# Redesigning a nanobody interface on bacterial dihydrofolate reductase

The target is a bacterial dihydrofolate reductase, the enzyme that makes tetrahydrofolate, a cofactor cells need to build DNA precursors. The binder is a nanobody of 114 residues. Both chains are numbered sequentially from their first residue, so binder numbers follow no antibody scheme.

Target sequence: MILSLIVAMTPSGLIGRDNQIPWHLRRDLRRFRRLTVGKPIIMGRKTFESIGRPLPKRPNIVLTRQAEFTAVAEDGHLHIAHSPAEALALAQAHLDETGEVFVIGGTAVYRAFLPQADRIYLTLVEADMAGDTYFPELIKLDTAVWREHERQSHPPDPQNPYPHHFITYHRHP

Starting binder sequence: QVQLVESGGGLVQAEGSLRLSCLVSGDILSLSLLGWYRQAPGKQREFVARILFEDDARYADSVRGRFTISKDNSKKTLYLQMGSLQPEDTAVYYCRLISFYDYWGQGTQVTVSS

Co-folded model of the target and the binder:
Amino acid sequence: MILSLIVAMTPSGLIGRDNQIPWHLRRDLRRFRRLTVGKPIIMGRKTFESIGRPLPKRPNIVLTRQAEFTAVAEDGHLHIAHSPAEALALAQAHLDETGEVFVIGGTAVYRAFLPQADRIYLTLVEADMAGDTYFPELIKLDTAVWREHERQSHPPDPQNPYPHHFITYHRHP
Amino acid sequence: QVQLVESGGGLVQAEGSLRLSCLVSGDILSLSLLGWYRQAPGKQREFVARILFEDDARYADSVRGRFTISKDNSKKTLYLQMGSLQPEDTAVYYCRLISFYDYWGQGTQVTVSS
């Protein structure tokens, strides 16, 4: 199993505002889908509710402490976990040939899995804005633990109004 | 805490050049966004240039081709090389660092005479 975080944030660590992603980047949405299709995704309850339904073509795992939380997916792609260990066990049962599982947010779920994560897929968005949801731990990644594997920079364009950078980090062995 | 100290401003004739420096009192982290902003009398502060990676600089349209932003992480210094200066470039120039916190310098005056 390869445990990966996938995160979009500003240089200040902003990842959300009013339970939503405060920007629209078509290139980042396409990248997210390409990376996660066919693979298990782990998310918190608030992230699931913000999306509004299970993301298609991949197993969705909602991690919540609420024992009474129930949600029904018409196509059976939705699983509920009540601990990080249960979430990983559900993900293990649904791995594709790559063996990769993605944590897609929010902040509490990222923090729960960061200590054991193998990879981080970061979209750094140069947006000058404030919000209410932050994940500053990525700003101060320990370079003795994490190595930049790949970086691709993009200027703004009509469908992507902010400069943005795709940066992949791998944990050192 | 991080402090930003600008220097290199002054009075210069039109078509002249200046080099601004911004000394950063702390470490420049790899994801820190560094930039220059300016405020002319009676106007709002406006974006001039920013740099994230050494080869990833962006400029306002009004300065593109005339100004060059650069940084030296070993010297903890951000630079703005300003060429072909015009009277409309007259402003207080501010250094900005966006990382965990959003830091601003106190500014340095640039005055371009005709």

The site on the target mixes greasy and charged surface. L124, P11 and P136 offer hydrophobic contacts, E126 and D128 carry negative charge, and R151 and H165 lie near the strand residue L124 in the modelled interface. In the starting model, binder L31 and L33 (CDR1) pack on L124 and P11. From CDR2, L52 packs on L124 and H165, F53 on R151 and H165, and R58 on P163, while R50 forms a salt bridge with E126. From CDR3, R96 pairs with D128, I98 packs on P11 and S12, and F100 packs on P136. Two binder acids sit near target acids: D56 by E126, and D102 by D128.

Every structure here, and every gain, loss or tie, is a computer estimate; nothing has been measured.

Each variant starts from the current lead, which changes only when a variant is predicted to be better.

## L52N/I98Q

This variant puts polar amides in place of two aliphatic side chains, L52 in CDR2 and I98 in CDR3. It is a far poorer predicted binder than the starting design, which stays the current lead. L52 had packed on target L124 and H165, and I98 on P11 and S12. The new model is too uncertain to show what N52 and Q98 do. A likely reason is that amides give up hydrophobic contact at both places, though the two effects can't be separated.

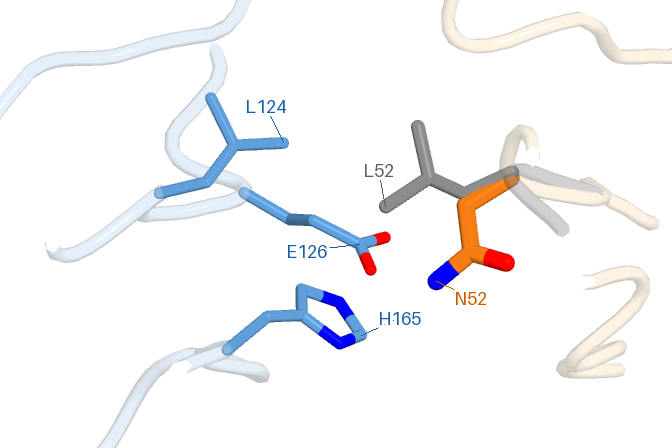
Close-up of L52N, laid onto the earlier design's pose, with the old side chain in gray, the new one in orange and target residues L124, E126 and H165 in blue. In every panel, a dashed line is a polar contact in that particular model; only those that persist from model to model count as bonds in the text.

## S30P

Here CDR1 residue S30 becomes proline. The variant outperforms the starting design in silico and becomes the current lead. S30 had no steady contact with the target, and P30 only grazes target T143. So light a touch does not explain the gain; proline's stiffer backbone may help hold the loop, but the contacts cannot show that.

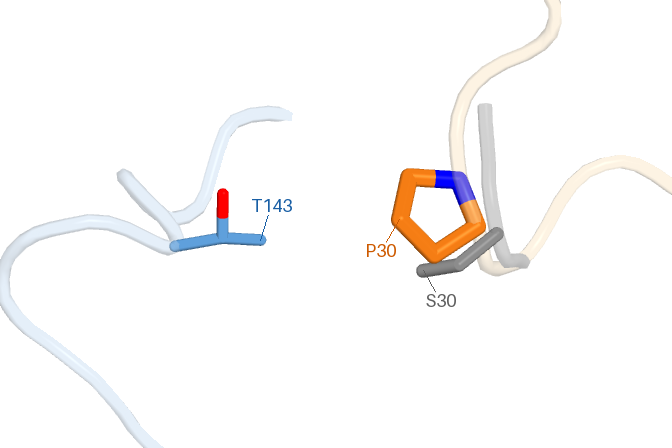
Close-up of S30P with target residue T143.

## L52R/D55G

Two CDR2 replacements come together: L52 becomes a long, charged arginine, and D55 becomes glycine, which has no side chain. The variant underperforms the current lead by a wide margin in silico, so P30 is carried forward alone. L52 had packed on L124 and H165, while D55 lightly touched R151. No reliable contacts can be read for either new residue. Placing positive charge where leucine met a hydrophobic neighbour probably hurts, but the share due to D55G is unknown.

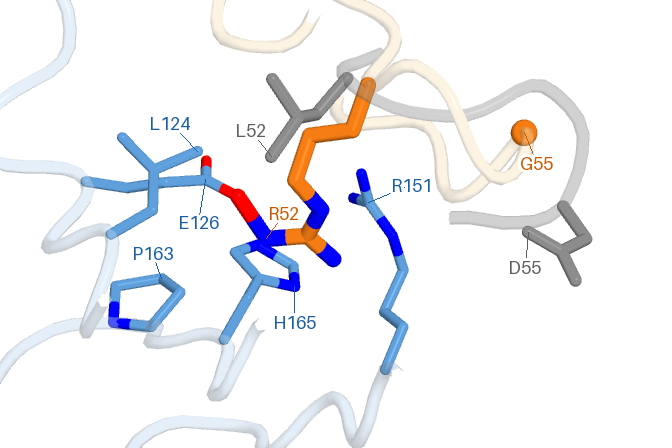
Close-up of L52R/D55G with target residues L124, E126, R151, P163 and H165.

## F53L

F53, in CDR2, gives way to leucine, which is smaller and not aromatic. This is a poorer predicted binder, and the current lead keeps F53. The phenylalanine packs on R151 and H165. L53 reaches those two and also L124 and I167, and its backbone hydrogen-bonds to R151. Elsewhere, P30 now packs on T143 and L52 on E126, while L31 trades L124 for L122. That list is longer than before, so the contacts don't explain the drop.

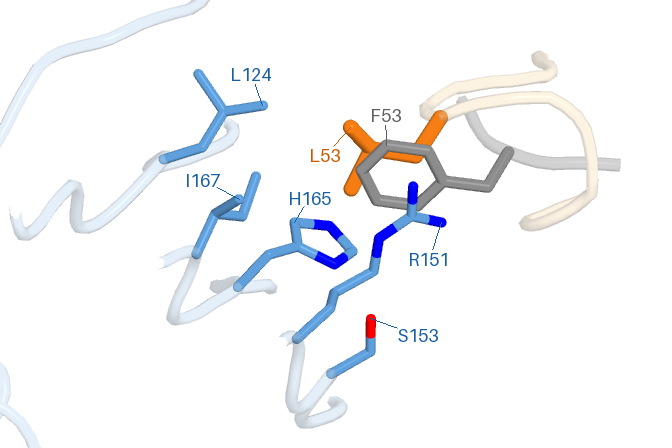
Close-up of F53L with target residues L124, R151, S153, H165 and I167.

## L31R/R96S/F100W

Three replacements span two loops: L31R in CDR1, with R96S and F100W in CDR3. Predicted binding is far poorer, and none of the three is kept. The current lead has L31 on L124, R96 in a salt bridge with D128, and F100 on P136. The variant's own interface can't be read with confidence. Serine cannot replace arginine's charge opposite D128, which may be part of the cost, but nothing here isolates one edit.

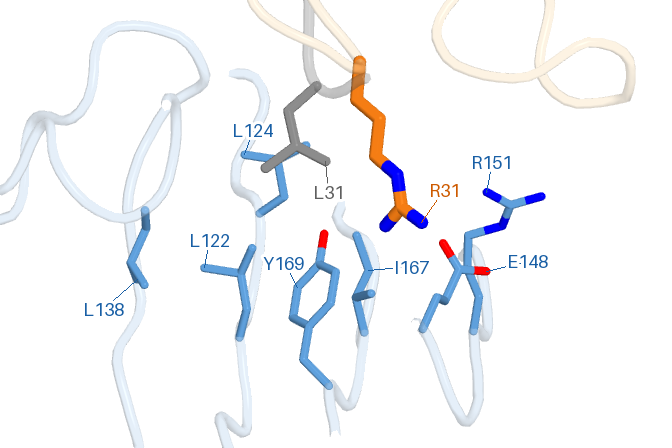
Close-up of L31R, laid onto the earlier design's pose, with target residues L122, L124, L138, E148, R151, I167 and Y169.

## L31Y

Now L31 changes alone, to tyrosine, a larger aromatic with a polar hydroxyl. The variant is a far poorer predicted binder, so L31 stays. Leucine packs on target L124; where Y31 would settle is unclear from the model. Because this is a single replacement, the loss belongs to it. Tyrosine's extra bulk and polarity probably suit this aliphatic spot badly.

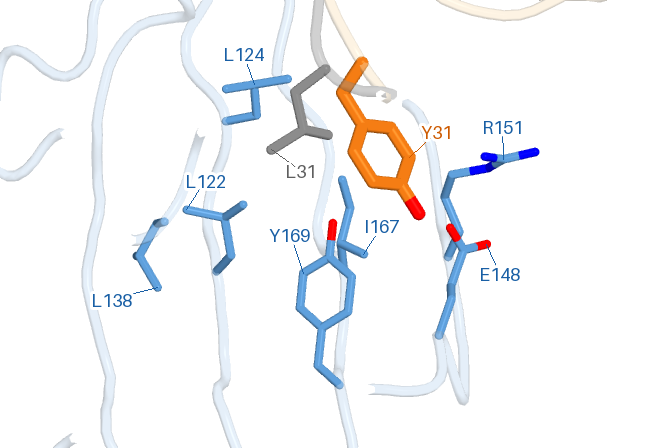
Close-up of L31Y, laid onto the earlier design's pose, with target residues L122, L124, L138, E148, R151, I167 and Y169.

## F53W/S99P/F100L

This variant enlarges the aromatic at F53 in CDR2, and in CDR3 turns S99 into proline and F100 into leucine. In silico it falls far short of the current lead, which is unchanged. F53 packs on R151 and H165, F100 packs on P136, and S99 lightly touches P11, S12 and I139. The replacements have no dependable modelled contacts. Tryptophan's size may be a problem beside R151 and H165, but any of the three could be responsible.

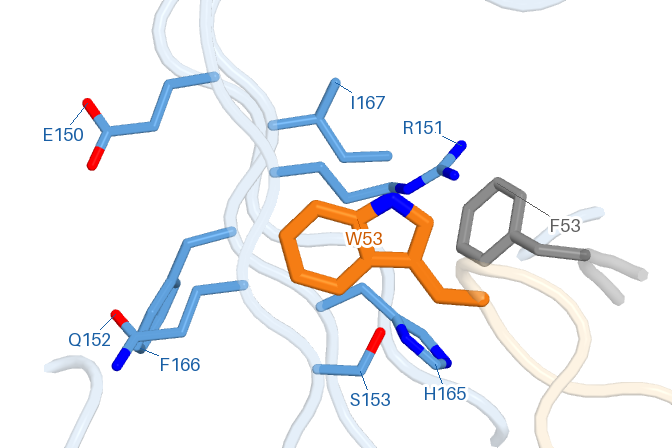
Close-up of F53W, laid onto the earlier design's pose, with target residues E150, R151, Q152, S153, H165, F166 and I167.

## L29Y/L52I

L29 in CDR1 becomes tyrosine, and L52 in CDR2 becomes isoleucine, another aliphatic of the same size. The pair makes a better predicted binder and is carried forward as the current lead. L29 barely met I139, whereas Y29 packs on I139 and K140. I52 keeps L124, drops H165 and adds E126. L33 also packs on E126, and D56 hydrogen-bonds to S153. Tyrosine's larger surface is a plausible source of the gain, though the pair was not split.

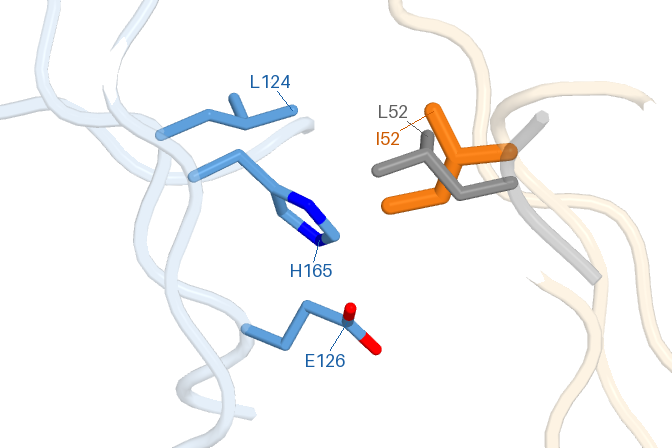
Close-up of L52I with target residues L124, E126 and H165.

## F53W/R58F/F100D

Tryptophan returns at F53, joined by phenylalanine at R58 in CDR2 and aspartate at F100 in CDR3. This variant is a far poorer predicted binder, and the current lead stands. In that lead, F53 packs on L124, R151, H165 and I167, R58 on P163, and F100 on P136, I139 and K140. None of these contacts can be confidently traced in the variant. Aspartate swaps a greasy ring for a small charged group beside P136 and I139, a likely but unisolated cost.

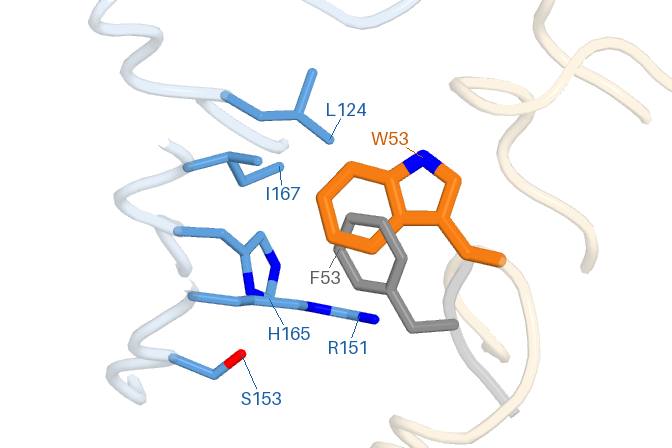
Close-up of F53W with target residues L124, R151, S153, H165 and I167.

## I52T/D56N

Both replacements are in CDR2: I52 becomes the smaller, more polar threonine, and D56 becomes its uncharged counterpart, asparagine. The result underperforms badly in silico, and neither is kept. I52 packs on L124 and E126; D56 hydrogen-bonds to S153 and H165 while sitting near the like-charged E126. The model gives no trustworthy view of T52 or N56. Less hydrophobic surface at 52 may be to blame, but this variant alone cannot say which edit matters.

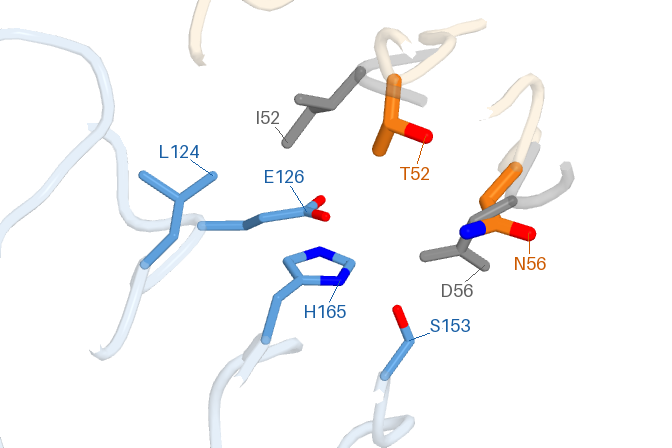
Close-up of I52T/D56N with target residues L124, E126, S153 and H165.

## F53L/D56N

Leucine at F53 is tried again, this time with D56N. The variant comes out about level with the current lead, which is retained. L53 still packs on L124, R151, H165 and I167 and adds a backbone hydrogen bond to R151. N56 only brushes S153 and H165, where D56 had hydrogen bonds, and D55 loses its salt bridge with R151. Removing a negative charge near E126 may offset some of those losses.

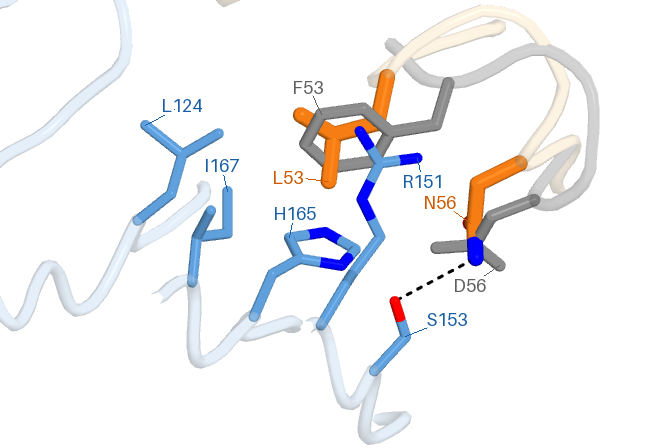
Close-up of F53L/D56N with target residues L124, R151, S153, H165 and I167.

## P30L/R58N/R96Q

This variant replaces P30 in CDR1 with leucine, R58 in CDR2 with asparagine and R96 in CDR3 with glutamine. It is a far poorer predicted binder, so all three original residues remain. L30 does pack on T143, which P30 only grazed. But N58 gives up P163 for a faint touch on E126, and Q96 merely skims D128 where R96 had a salt bridge. L33 and R50 lose packing on E126, while D56 gains S153 and I98 gains D128. The lost arginine charge opposite D128 is a likely contributor.

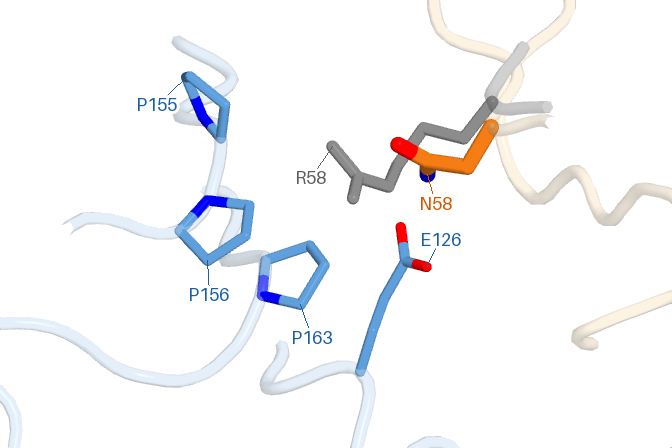
Close-up of R58N with target residues E126, P155, P156 and P163.

## L31I/S99N

L31 in CDR1 becomes isoleucine, and S99 in CDR3 becomes asparagine. Predicted binding is essentially unchanged, and the current lead is kept. L31 packs on L122 in the lead's model; I31 packs on L122, L124 and I139. N99, like S99, makes only light contacts, with G13 added to P11, S12 and I139. F100 swaps I139 for Y134, L33 loses E126, and D56 loses its hydrogen bond to S153. Isoleucine keeps the aliphatic character of leucine, which may be why the change is tolerated.

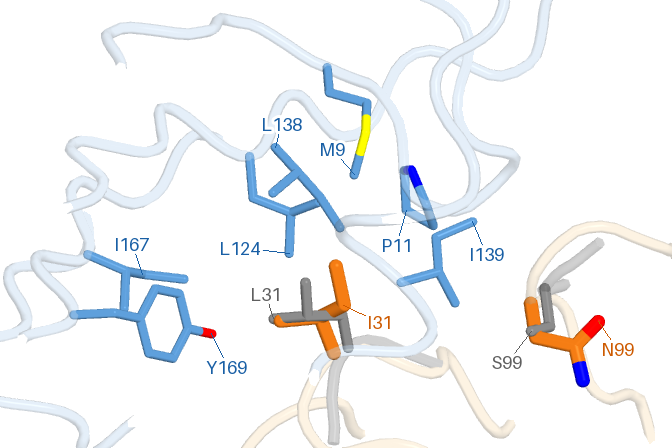
Close-up of L31I/S99N with target residues M9, P11, L124, L138, I139, I167 and Y169.

## R58D/F100W

R58 in CDR2 reverses its charge to aspartate, and F100 in CDR3 grows to tryptophan. In silico the variant is much the weaker of the two, and the current lead holds. R58 packs on P163, and F100 on P136, I139 and K140. No firm contacts emerge for D58 or W100. Aspartate is shorter than arginine and may not cover P163 as well, but the two effects stay entangled.

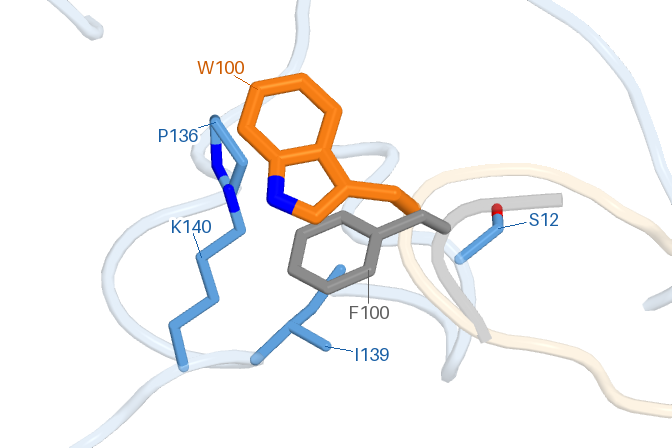
Close-up of F100W with target residues S12, P136, I139 and K140.

## L33K

A single CDR1 replacement turns L33 into lysine. The variant is a far poorer predicted binder, and L33 is retained. The leucine packs on P11 and E126. Lysine's positive charge might seem suited to E126, yet the model settles on no clear placement for K33. The loss does belong to this edit, and a likely reason is that a charged group fits poorly against hydrophobic P11.

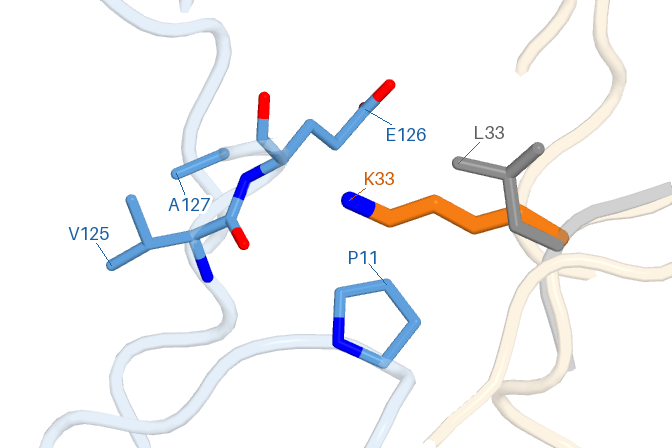
Close-up of L33K, laid onto the earlier design's pose, with target residues P11, V125, E126 and A127.

## D56N/A57T/F100M

Two neighbours in CDR2 change, D56 to asparagine and A57 to threonine, while F100 in CDR3 becomes methionine. The variant is a better predicted binder and becomes the current lead. N56 keeps the hydrogen bond to S153 but not the one to H165, and no longer puts a negative charge near E126. T57, like A57, has no steady target contact. M100 holds the same packing on P136, I139 and K140. I52 loses its packing on L124 and E126, and D55 its salt bridge with R151. Relief of the like charges may outweigh these losses, but the three edits are not separated.

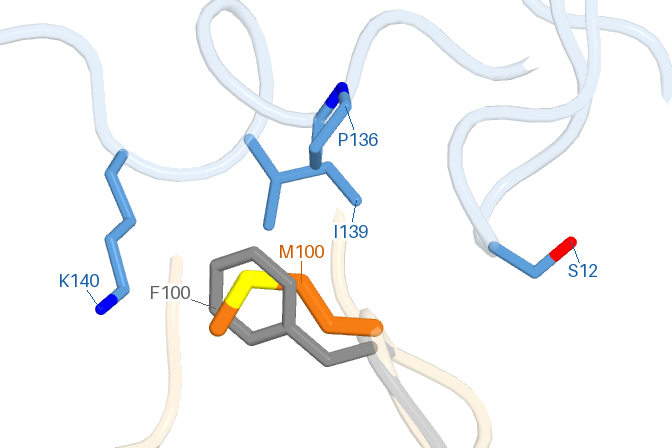
Close-up of F100M with target residues S12, P136, I139 and K140.

## L31M/R96H

L31 in CDR1 becomes methionine, longer and more flexible, and R96 in CDR3 becomes histidine. Predicted binding falls far below the current lead, which is unchanged. L31 packs on L124, and R96 forms the salt bridge with D128. Neither new side chain has a pose worth interpreting. Histidine is shorter and often uncharged, so a weaker partnership with D128 is one plausible cause; methionine may also contribute.

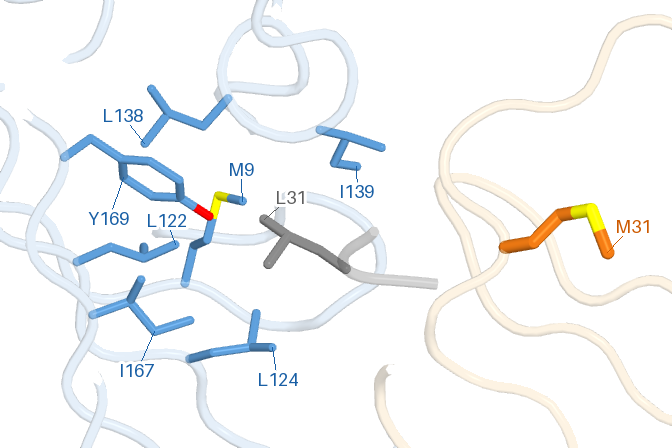
Close-up of L31M, laid onto the earlier design's pose, with target residues M9, L122, L124, L138, I139, I167 and Y169.

## F53E

F53 in CDR2 becomes glutamate, alone. This is a far poorer predicted binder, and F53 stays. The phenylalanine packs on L124, R151, H165 and I167. E53 keeps R151 and forms a salt bridge with it, but loses the other three; the modelled pose shifts, and L31 comes away from L124. One new charge pair apparently does not repay the lost hydrophobic contact.

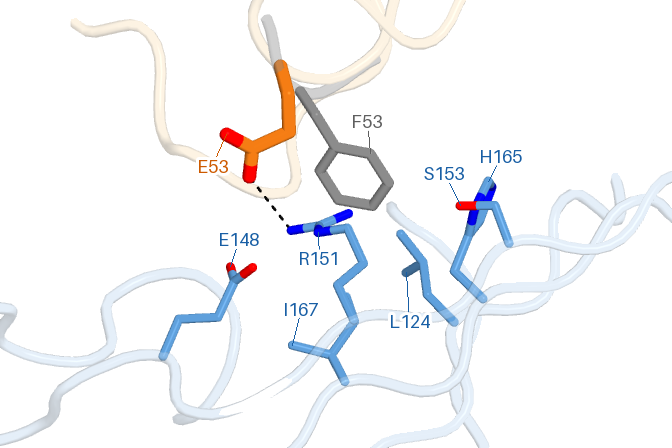
Close-up of F53E with target residues L124, E148, R151, S153, H165 and I167.

## The overall best design

The best design is the lead set by D56N/A57T/F100M, which also carries S30P and L29Y/L52I. It is a far better predicted binder than the starting design, and its modelled interface is confident.

Final binder sequence: QVQLVESGGGLVQAEGSLRLSCLVSGDIYPLSLLGWYRQAPGKQREFVARIIFEDNTRYADSVRGRFTISKDNSKKTLYLQMGSLQPEDTAVYYCRLISMYDYWGQGTQVTVSS

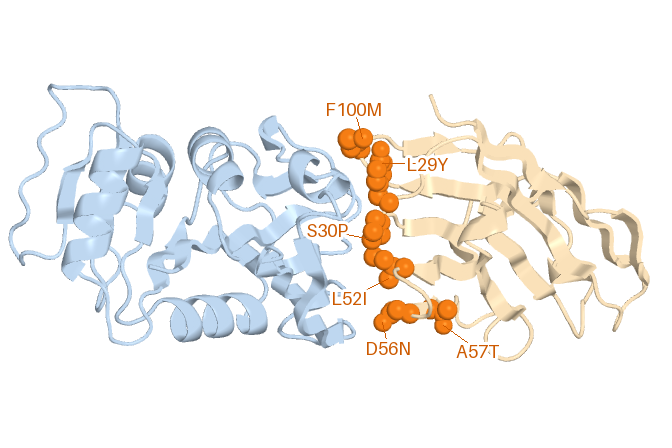
The whole final complex, with the target in pale blue, the binder in pale orange and the side chains that differ from the start as orange spheres.

## What this target wants from a binder

The predictions favor a hydrophobic core with arginines around it. At 31, beside target L122 and L124, they favor a branched aliphatic: leucine serves, isoleucine appears tolerated, and tyrosine alone is costly. Arginine and methionine also fail there, but only in combinations. Position 33 wants leucine against P11 and E126, not lysine.

At 53, phenylalanine is the safest choice against L124, R151, H165 and I167. Glutamate is strongly disfavored; leucine is worse alone but level when paired with D56N; tryptophan appears only in failed combinations. Position 52 seems to prefer leucine or isoleucine over polar or charged residues, although every test there included another edit, and I52 loses its listed packing in the final model.

Arginine at 50 pairs with E126 and was never varied. R96 pairs with D128, and R58 packs on P163; every replacement of either was in a much poorer variant, always alongside other edits. Keeping both is prudent rather than proven. At 100, methionine or phenylalanine can cover P136, I139 and K140, while tryptophan, leucine and aspartate appear only in losing combinations.

At the edges, P30 has the clearest support, as a gain from a single edit, even though its contact is slight. Y29, packing on I139 and K140, and N56, hydrogen-bonded to S153 without adding negative charge near E126, both belong to improved combinations, so their individual shares remain open. Above all, the predictions advise against trading hydrophobic contact at 33 or 53 for a single charge.